Shaping a small binder for a putative endolysin

The target is a putative endolysin, or possibly one domain of it; endolysins are the enzymes phages use to break down bacterial cell walls.

Target sequence: MKHFKLSEFCQSKTAKDHGIDMTPPARVKASLEALVVNVLDPLREAVGKPIAVSSGYRPEKLNELIGGAATSQHSLGQAADINIGGMAPKQVCELIIKLGLPFDQLIMEFGRWTHVSYGPRNRRQVLTAKSVNGRTVYTPGL

The site combines a helical stretch around Lys13, strands bearing Ser54, Asp81, Arg112 and Trp113, and neighbouring loops. The binder is a helical miniprotein of 80 residues.

Starting sequence: QKYGYEGAEEDKKVLKKIIKAVKEGNSKEAKKIMKNYFKKLVRPGYDLDDIIAGPLRVYIVFFPELKEETKKLLEWYDSQ

Here is the predicted structure of the unmutated complex.
């Protein structure tokens, strides 16, 4: 991991307040390292400026507590929510695609961040997430 | 969009209010502003911590003129 520390992906005040262990098991640590090495480090090198990680690993207990989907890739250590200063989330998504970086899912979420995942499949699925009547709706494309 | 995302100017105004409240020792007011402003972003799978601490880490890169104050605010928030 060239430009990131594992701790940047393993932070949650909610987990701390509820006594939920944020220590990634070996399998999750390996998944986070793979995401960084294959996607985030190359992206960081291409933009030449810091990438902010707003969310990374969510232990299953934390994910359940906050109402996350049971199949969330955050719980597998396979996903991160990111932003890059001076770039809209759509522009970040477009850059990841243009650079040919591998990913399983690439989602522009609520116009506020980019969700990127990397794992065994790497389907290159591109989605937009919006809130419609209080529910998350995913549509293909950006 | 000046800062690269929609709503950045509103976020910046609120961030300044929170920073001011913490500097003045008014932790109760700072927590109130944060809860009220970021509550609208709470969704299944996105709790207040992810909505508050996550955005503060993002604001460090979007508002460089407030970088050091935002870092101190994040440290303060993490200690609460």
């Amino acid at each position: 991991m060239k430009h990131f520390k594992l701790s940047e992906f393993c932070q949650s005040k909610t987990a701390k307040d509820h006594g939920i262990d944020m220590t990634p098991p070996a399998r999750v640590k390996a998944s986070l390292e793979a995401l960084v090495v294959n996607v985030l480090d190359p992206l960081r090198e291409a933009v030449g400026k810091p990438i902010a990680v707003s969310s990374g690993y969510r232990p299953e207990k934390l994910n359940e507590l906050i109402g996350g989907a049971a199949t969330s890739q955050h719980s597998l250590g396979q996903a991160a929510d990111i932003n890059i200063g001076g770039m809209a989330p759509k522009q970040v998504c477009e850059l990841i695609i243009k650079l040919g970086l591998p990913f399983d899912q690439l989602i522009m979420e609520f116009g506020r961040w980019t969700h990127v995942s990397y794992g065994p499949r790497n389907r290159r699925q591109v989605l937009t997430a919006k809130s419609v009547n209080g529910r998350t709706v995913y549509t293909p494309g950006l | 969009q000046k800062y690269g995302y929609e709503g950045a100017e509103e976020d910046k105004k609120v961030l300044k209010k929170i920073i001011k409240a913490v500097k003045e020792g008014n932790s109760k007011e700072a927590k109130k502003i944060m809860k009220n402003y970021f509550k609208k972003l709470v969704r299944p799978g996105y709790d207040l911590d992810d909505i508050i601490a996550g955005p503060l880490r993002v604001y460090i890169v979007f508002f460089p003129e407030l970088k050091e104050e935002t870092k101190k605010l994040l440290e303060w928030y993490d200690s609460q």

All structures and effects on binding here are inferred from computer predictions, and none is measured. Edits always refer to the binder, and each trial is built on, and compared with, the best design so far.

The first trial, G4L/D11E/R43H, changes Gly4 and Arg43 in loops and Asp11 in the first helix. The model cannot place the starting binder reliably, so these have no known partners. Would we regret ordering this variant? Probably, since predicted binding gets worse. Its placement is also uncertain, leaving no contacts to explain the drop.

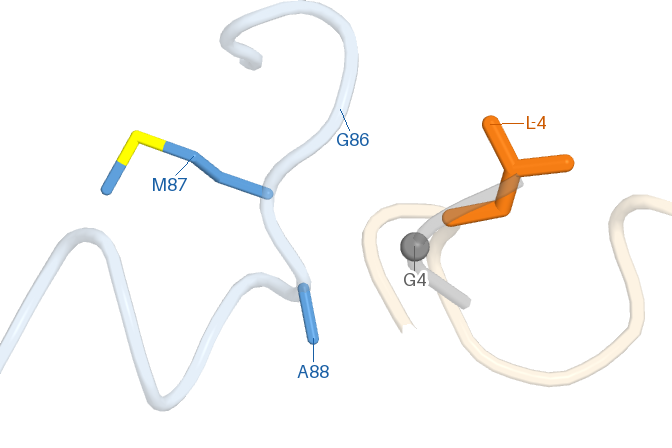
G4L near target Gly86, Met87 and Ala88, with the old side chain in gray, the new in orange and target residues in blue. The close-ups each come from a single predicted structure, whose polar contacts are dashed; only those that persist from model to model count as bonds in the text.

Y5R/R43K/R57V alters two loop residues and Arg57 in the third helix, again without known partners. How would you sum up the consequence? Predicted binding is reduced. There is still no dependable docking to interpret, and we keep the starting design.

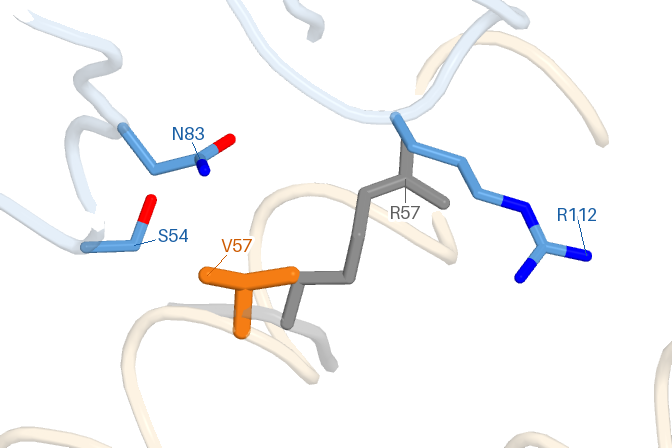
R57V near target Ser54, Asn83 and Arg112, with the old binder overlaid on the new pose.

D78Y replaces an aspartate in the last helix, whose surroundings on the target are likewise undefined. Is complex formation favoured or disfavoured? Favoured, the model says. The binder now settles into place, with Tyr78 against target Ser12 and Lys13 and its backbone hydrogen-bonded to target Lys16. A broad ring can cover the hydrocarbon part of a lysine as a short carboxylate cannot, which may provide an anchor. D78Y is carried forward.

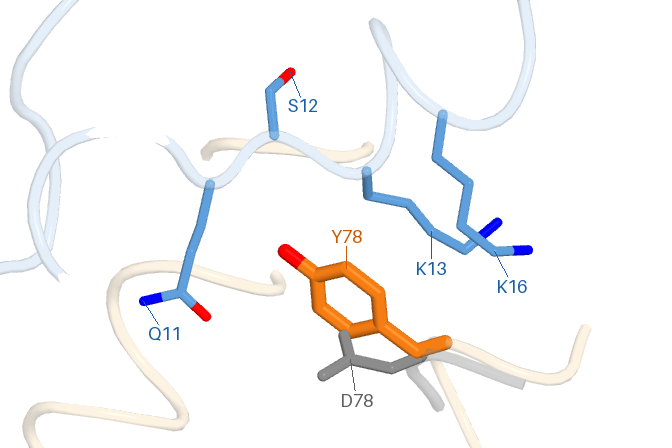
D78Y beside target Gln11, Ser12, Lys13 and Lys16.

Now take R43G/F62N/Y77F. Loop residue Arg43 rests on target Phe110, Phe62 in the third helix covers target Asn83, Ile84 and Gly85, and Tyr77 in the last helix meets target Lys13. Would binding be unaffected? No, it is predicted to rise greatly. Gly43 only grazes the target, Asn62 has no lasting contact, and Phe77 stays on Lys13. The binder repositions, bringing its Val42 against target Phe110 and Trp113. Shedding bulky side chains may allow a better seating, though no single edit can take the credit. We keep all three.

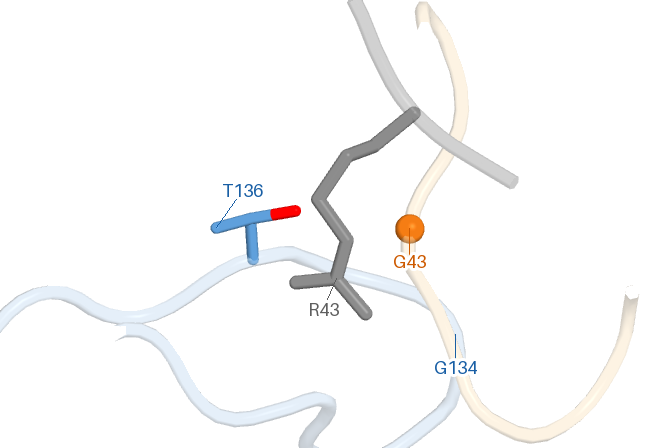
R43G near target Gly134 and Thr136, with the old binder overlaid on the new pose.

K17E/N36D/S79K changes the charge at sites in the first, second and last helices, none in sustained contact with the target. Does it strengthen or weaken the complex? It weakens the modelled complex. The new side chains also stay clear of the target, so contacts do not explain the loss.

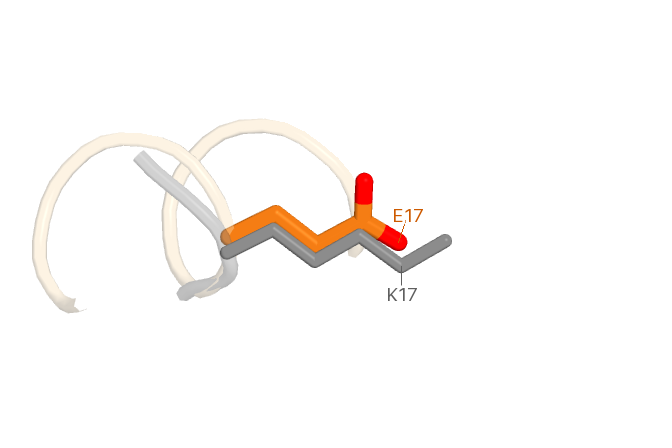
K17E, with the old binder overlaid on the new pose and no target residue near enough to draw.

In I51L/F77Y, Ile51 of the third helix only brushes target Trp113, while Phe77 lies against target Lys13. Is this an order we would regret? Very likely, as predicted binding is far worse. Leu51 actually makes fuller contact with Trp113, and Tyr77 still meets Lys13, but binder Tyr5 loses target Gly111 and Arg112, and binder Arg57 loses target Asn83. A closer fit at one spot may come at a cost elsewhere.

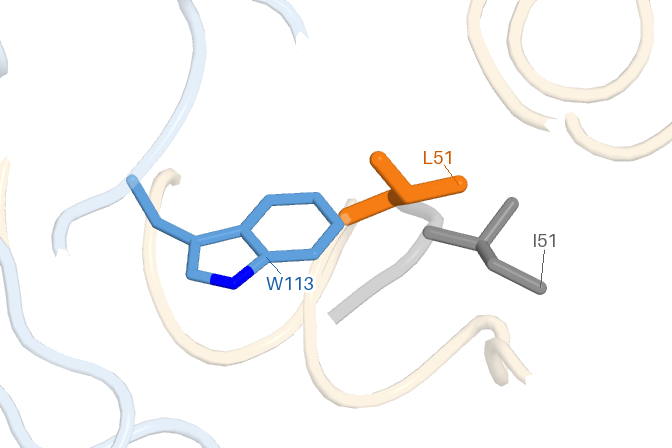
I51L beside target Trp113.

L41M/D50I/F77Y pairs the same tyrosine with two other edits. Leu41, in the second helix, leans on target Arg112. Asp50, in the third, hydrogen-bonds to target Ser54 and forms a salt bridge with target Arg58, while lying against target Trp113 and the like-charged Asp81. What is the consequence for binding? A large predicted reduction. Met41 hardly reaches Arg112 and Tyr77 remains on Lys13. Ile50 fills space against Ser54, Asp81 and Trp113 but can form neither polar bond, plausibly a poor trade in so polar a patch.

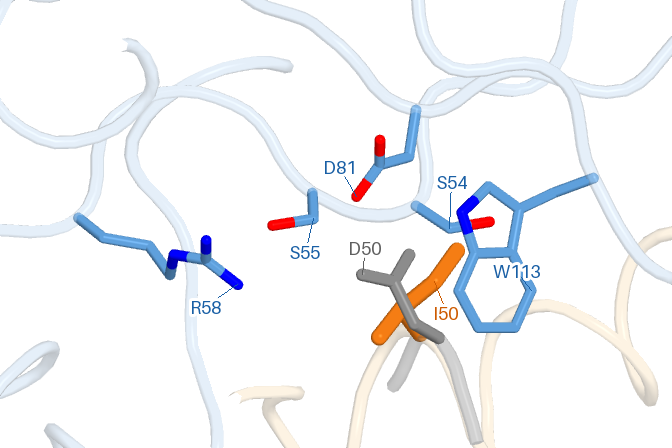
D50I among target Ser54, Ser55, Arg58, Asp81 and Trp113.

Consider Y46W/P55V. Loop residue Tyr46 hydrogen-bonds to target Glu109 and Tyr138 and nestles against target Phe110 and Trp113; Pro55, in the third helix, touches target Arg112. Is the complex favoured or disfavoured? The prediction disfavours it. The binder moves, Val55 loses touch with the target, and Trp46 retains Phe110 but exchanges both hydrogen bonds for one to target Thr136. Tryptophan lacks tyrosine's terminal hydroxyl, which may matter beside a carboxylate.

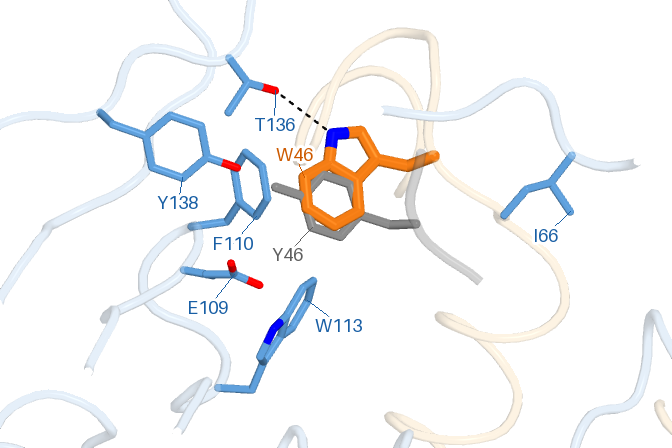
Y46W among target Ile66, Glu109, Phe110, Trp113, Thr136 and Tyr138.

L41K/D50G/P55Q changes Leu41 and Pro55, both against target Arg112, and Asp50, the partner of target Ser54 and Arg58. Is it true that binding would stay the same? No, it is expected to drop. In a shifted arrangement, Gln55 hydrogen-bonds to Arg112's side chain and backbone. However, Lys41 puts a positive charge beside that arginine, and Gly50 gives up the aspartate's polar bonds. Either cost could outweigh the gain.

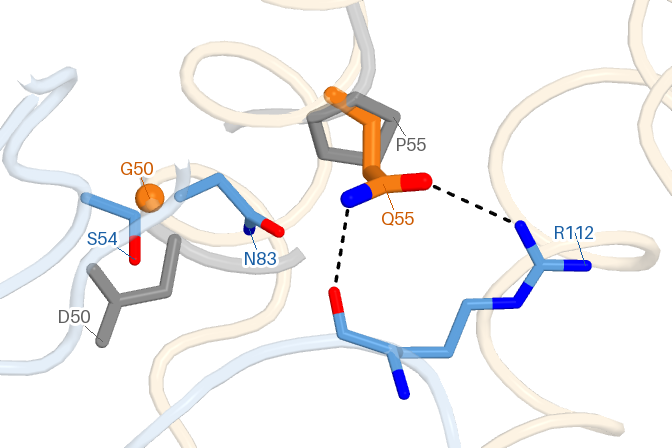
D50G and P55Q near target Ser54, Asn83 and Arg112, with the old binder overlaid on the new pose.

P55Q/E75K again replaces the proline touching target Arg112, this time with a charge reversal at Glu75, a last-helix residue away from the interface. Stronger or weaker? The complex is predicted to be stronger. Gln55 lies along Arg112 and makes both hydrogen bonds, while binder Asp49 gains a salt bridge to target Lys13. Glutamine's amide can donate and accept hydrogen bonds, making it the likelier contributor, although Lys75, still out of contact, could act indirectly. Both edits are carried forward.

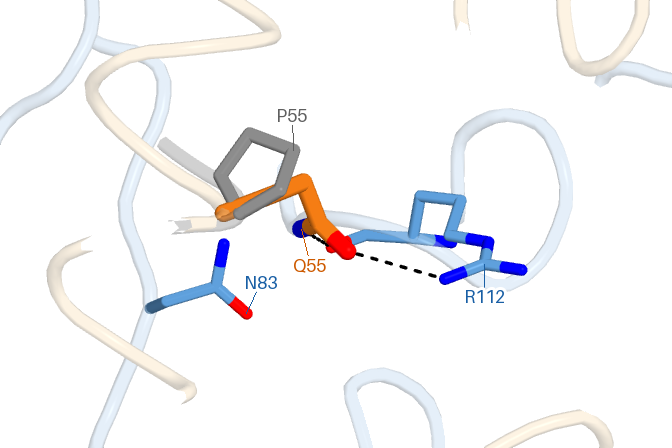
P55Q beside target Asn83 and Arg112.

L41Q/F77Y revisits Leu41, on target Arg112, and Phe77, on target Lys13. Would ordering it bring regret? Probably; computed binding worsens. Gln41 hydrogen-bonds to Arg112 and Tyr77 keeps its contact, but binder Asp49 loses its salt bridge. A new hydrogen bond may not repay the loss of leucine's nonpolar contact. F77Y has also appeared in three losing variants, though never alone.

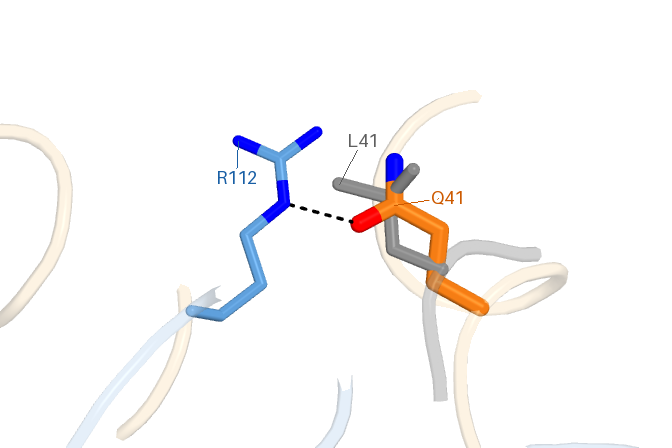
L41Q beside target Arg112.

With Y5D/R57L/F77W, the outgoing Tyr5 touches target Ala88, Arg57 touches target Ala52, and Phe77 touches target Lys13. What happens to binding? The model shows a steep reduction. Asp5 makes no persistent contact, Leu57 scarcely reaches Ala52, and Trp77 remains on Lys13. The shorter side chains at 5 and 57 probably leave surface uncovered, though the larger ring may also be unwelcome.

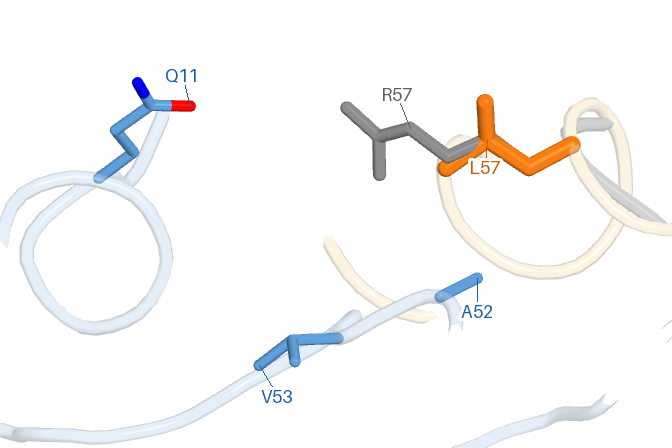
R57L near target Gln11, Ala52 and Val53.

Next is G43S/D50W/Y78R. Gly43 skims the target, Asp50 now sits against target Ser54 and hydrogen-bonds to target Ser55, and Tyr78 covers target Lys13. Favoured or disfavoured? Strongly disfavoured, by prediction. Ser43 gains hydrogen bonds to target Ser131 and Thr136, and Trp50 spreads from target Phe9 to Gly56. Yet position 50 loses its hydrogen bond, and Arg78 leaves the target, perhaps repelled by its lysines. Added contacts apparently cannot make up for these losses.

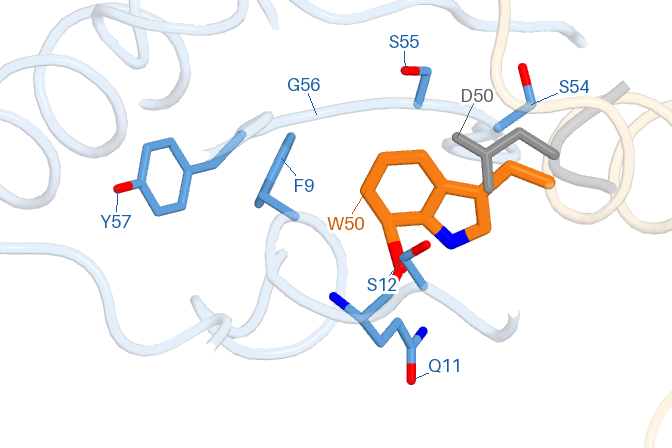
D50W among target Phe9, Gln11, Ser12, Ser54, Ser55, Gly56 and Tyr57.

E10K/K17E/N36D combines two edits from the fifth trial with a charge reversal at Glu10 in the first helix. None of the three residues holds on to the target. Would binding be left unchanged? No, it is predicted to rise. The new side chains remain out of contact, but the binder resettles: its Gly45 backbone and Tyr46 hydrogen-bond to target Arg58, while its Val42 leaves target Phe110 and Trp113. Contacts do not reveal why. Both the third edit and the background differ from the fifth trial, so E10K cannot be singled out. All three are kept.

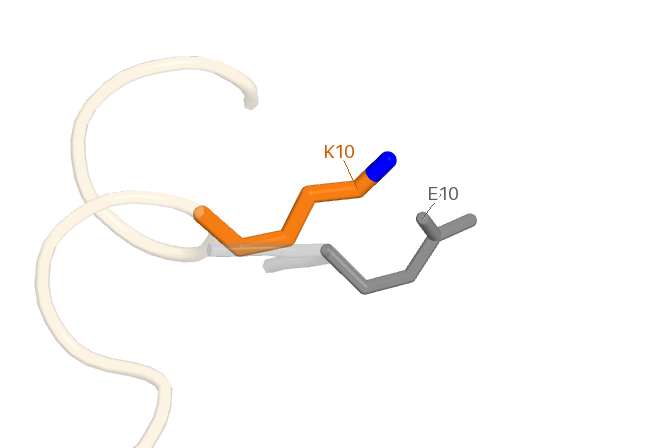
E10K, with no target residue near enough to draw.

In G4Y/R57K/Y78W, Gly4 has a backbone hydrogen bond with target Ala88. Arg57 bonds to the backbone of target Val53 and Ser54, and Tyr78 lies across target Ser12, Lys13 and Lys16. Does the complex strengthen or weaken? It weakens in the model. The binder shifts, and Tyr4 touches target Gly86 without the backbone bond. Lys57 keeps the bond to Val53 but not Ser54, and Trp78 loses its hydrogen bond to Lys13's backbone. Even similar side chains seem unable to reproduce this bonding geometry.

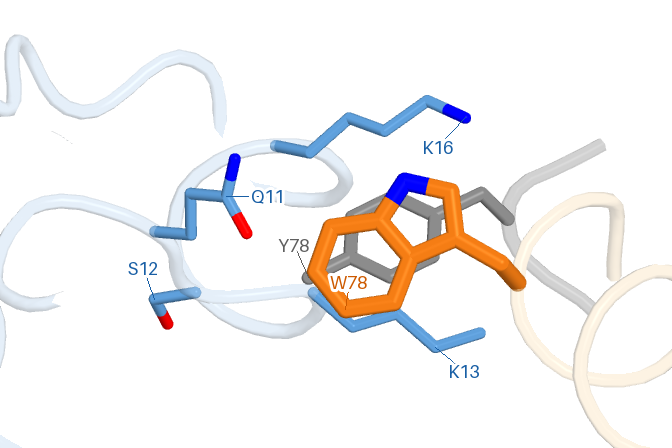
Y78W beside target Gln11, Ser12, Lys13 and Lys16.

D47K reverses the charge of a loop aspartate that hydrogen-bonds to target Thr14 and touches target Ile66. Would we be sorry to order it? Probably, because predicted binding falls. Lys47 keeps Ile66 but loses Thr14, and binder Gly45 and Tyr46 both release target Arg58. The short hydrogen-bond acceptor likely helps position this loop, and a positive charge may sit badly near the arginine.

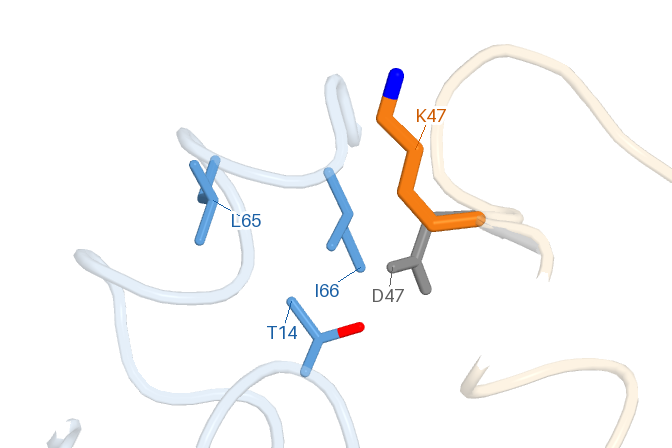
D47K beside target Thr14, Leu65 and Ile66.

The best design overall comes from the fourteenth trial and carries E10K/K17E/N36D/R43G/P55Q/F62N/E75K/Y77F/D78Y. It is predicted to bind far better than the start, with a confidently modelled interface.

Final sequence: QKYGYEGAEKDKKVLKEIIKAVKEGNSKEAKKIMKDYFKKLVGPGYDLDDIIAGQLRVYIVNFPELKEETKKLLKWFYSQ

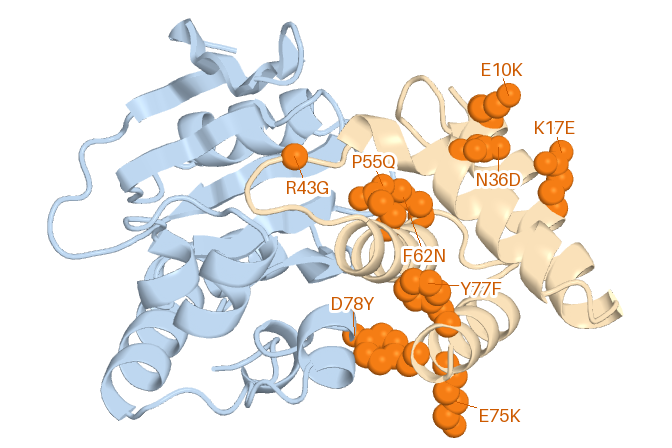
The final complex, with the target in pale blue, the binder in pale orange and side chains that differ from the start as orange spheres.

So what does this target want? The predictions favour aromatic rings against its Lys13: tyrosine at binder position 78, supported by a single edit, and less certainly phenylalanine at 77. In the centre they favour precise polar contacts. Binder Tyr46 bonds to target Arg58, Asp81 and Glu109, Asp47 to target Thr14, and Asp50 to target Ser12 and the adjoining backbone. Binder Arg57 reaches the backbone of target Val53 and Ser54.

Around target Arg112 and Trp113, the favoured design uses nonpolar Leu41 and Ile51, a hydrogen-bonding Gln55 and a salt bridge from Asp11. Its Gly4 and Tyr5 hold target Ala88, and its Val58 and Val61 cover the patch around target Asn83 and Gly85.

The predictions argue against lysine at binder position 47. More tentatively, since those edits came in groups, they argue against positive charge at 41 or 78, losing the aspartate at 50, and substituting tryptophan for the existing rings. Extra contacts alone are a poor guide, and charge changes away from the interface can move predicted binding either way.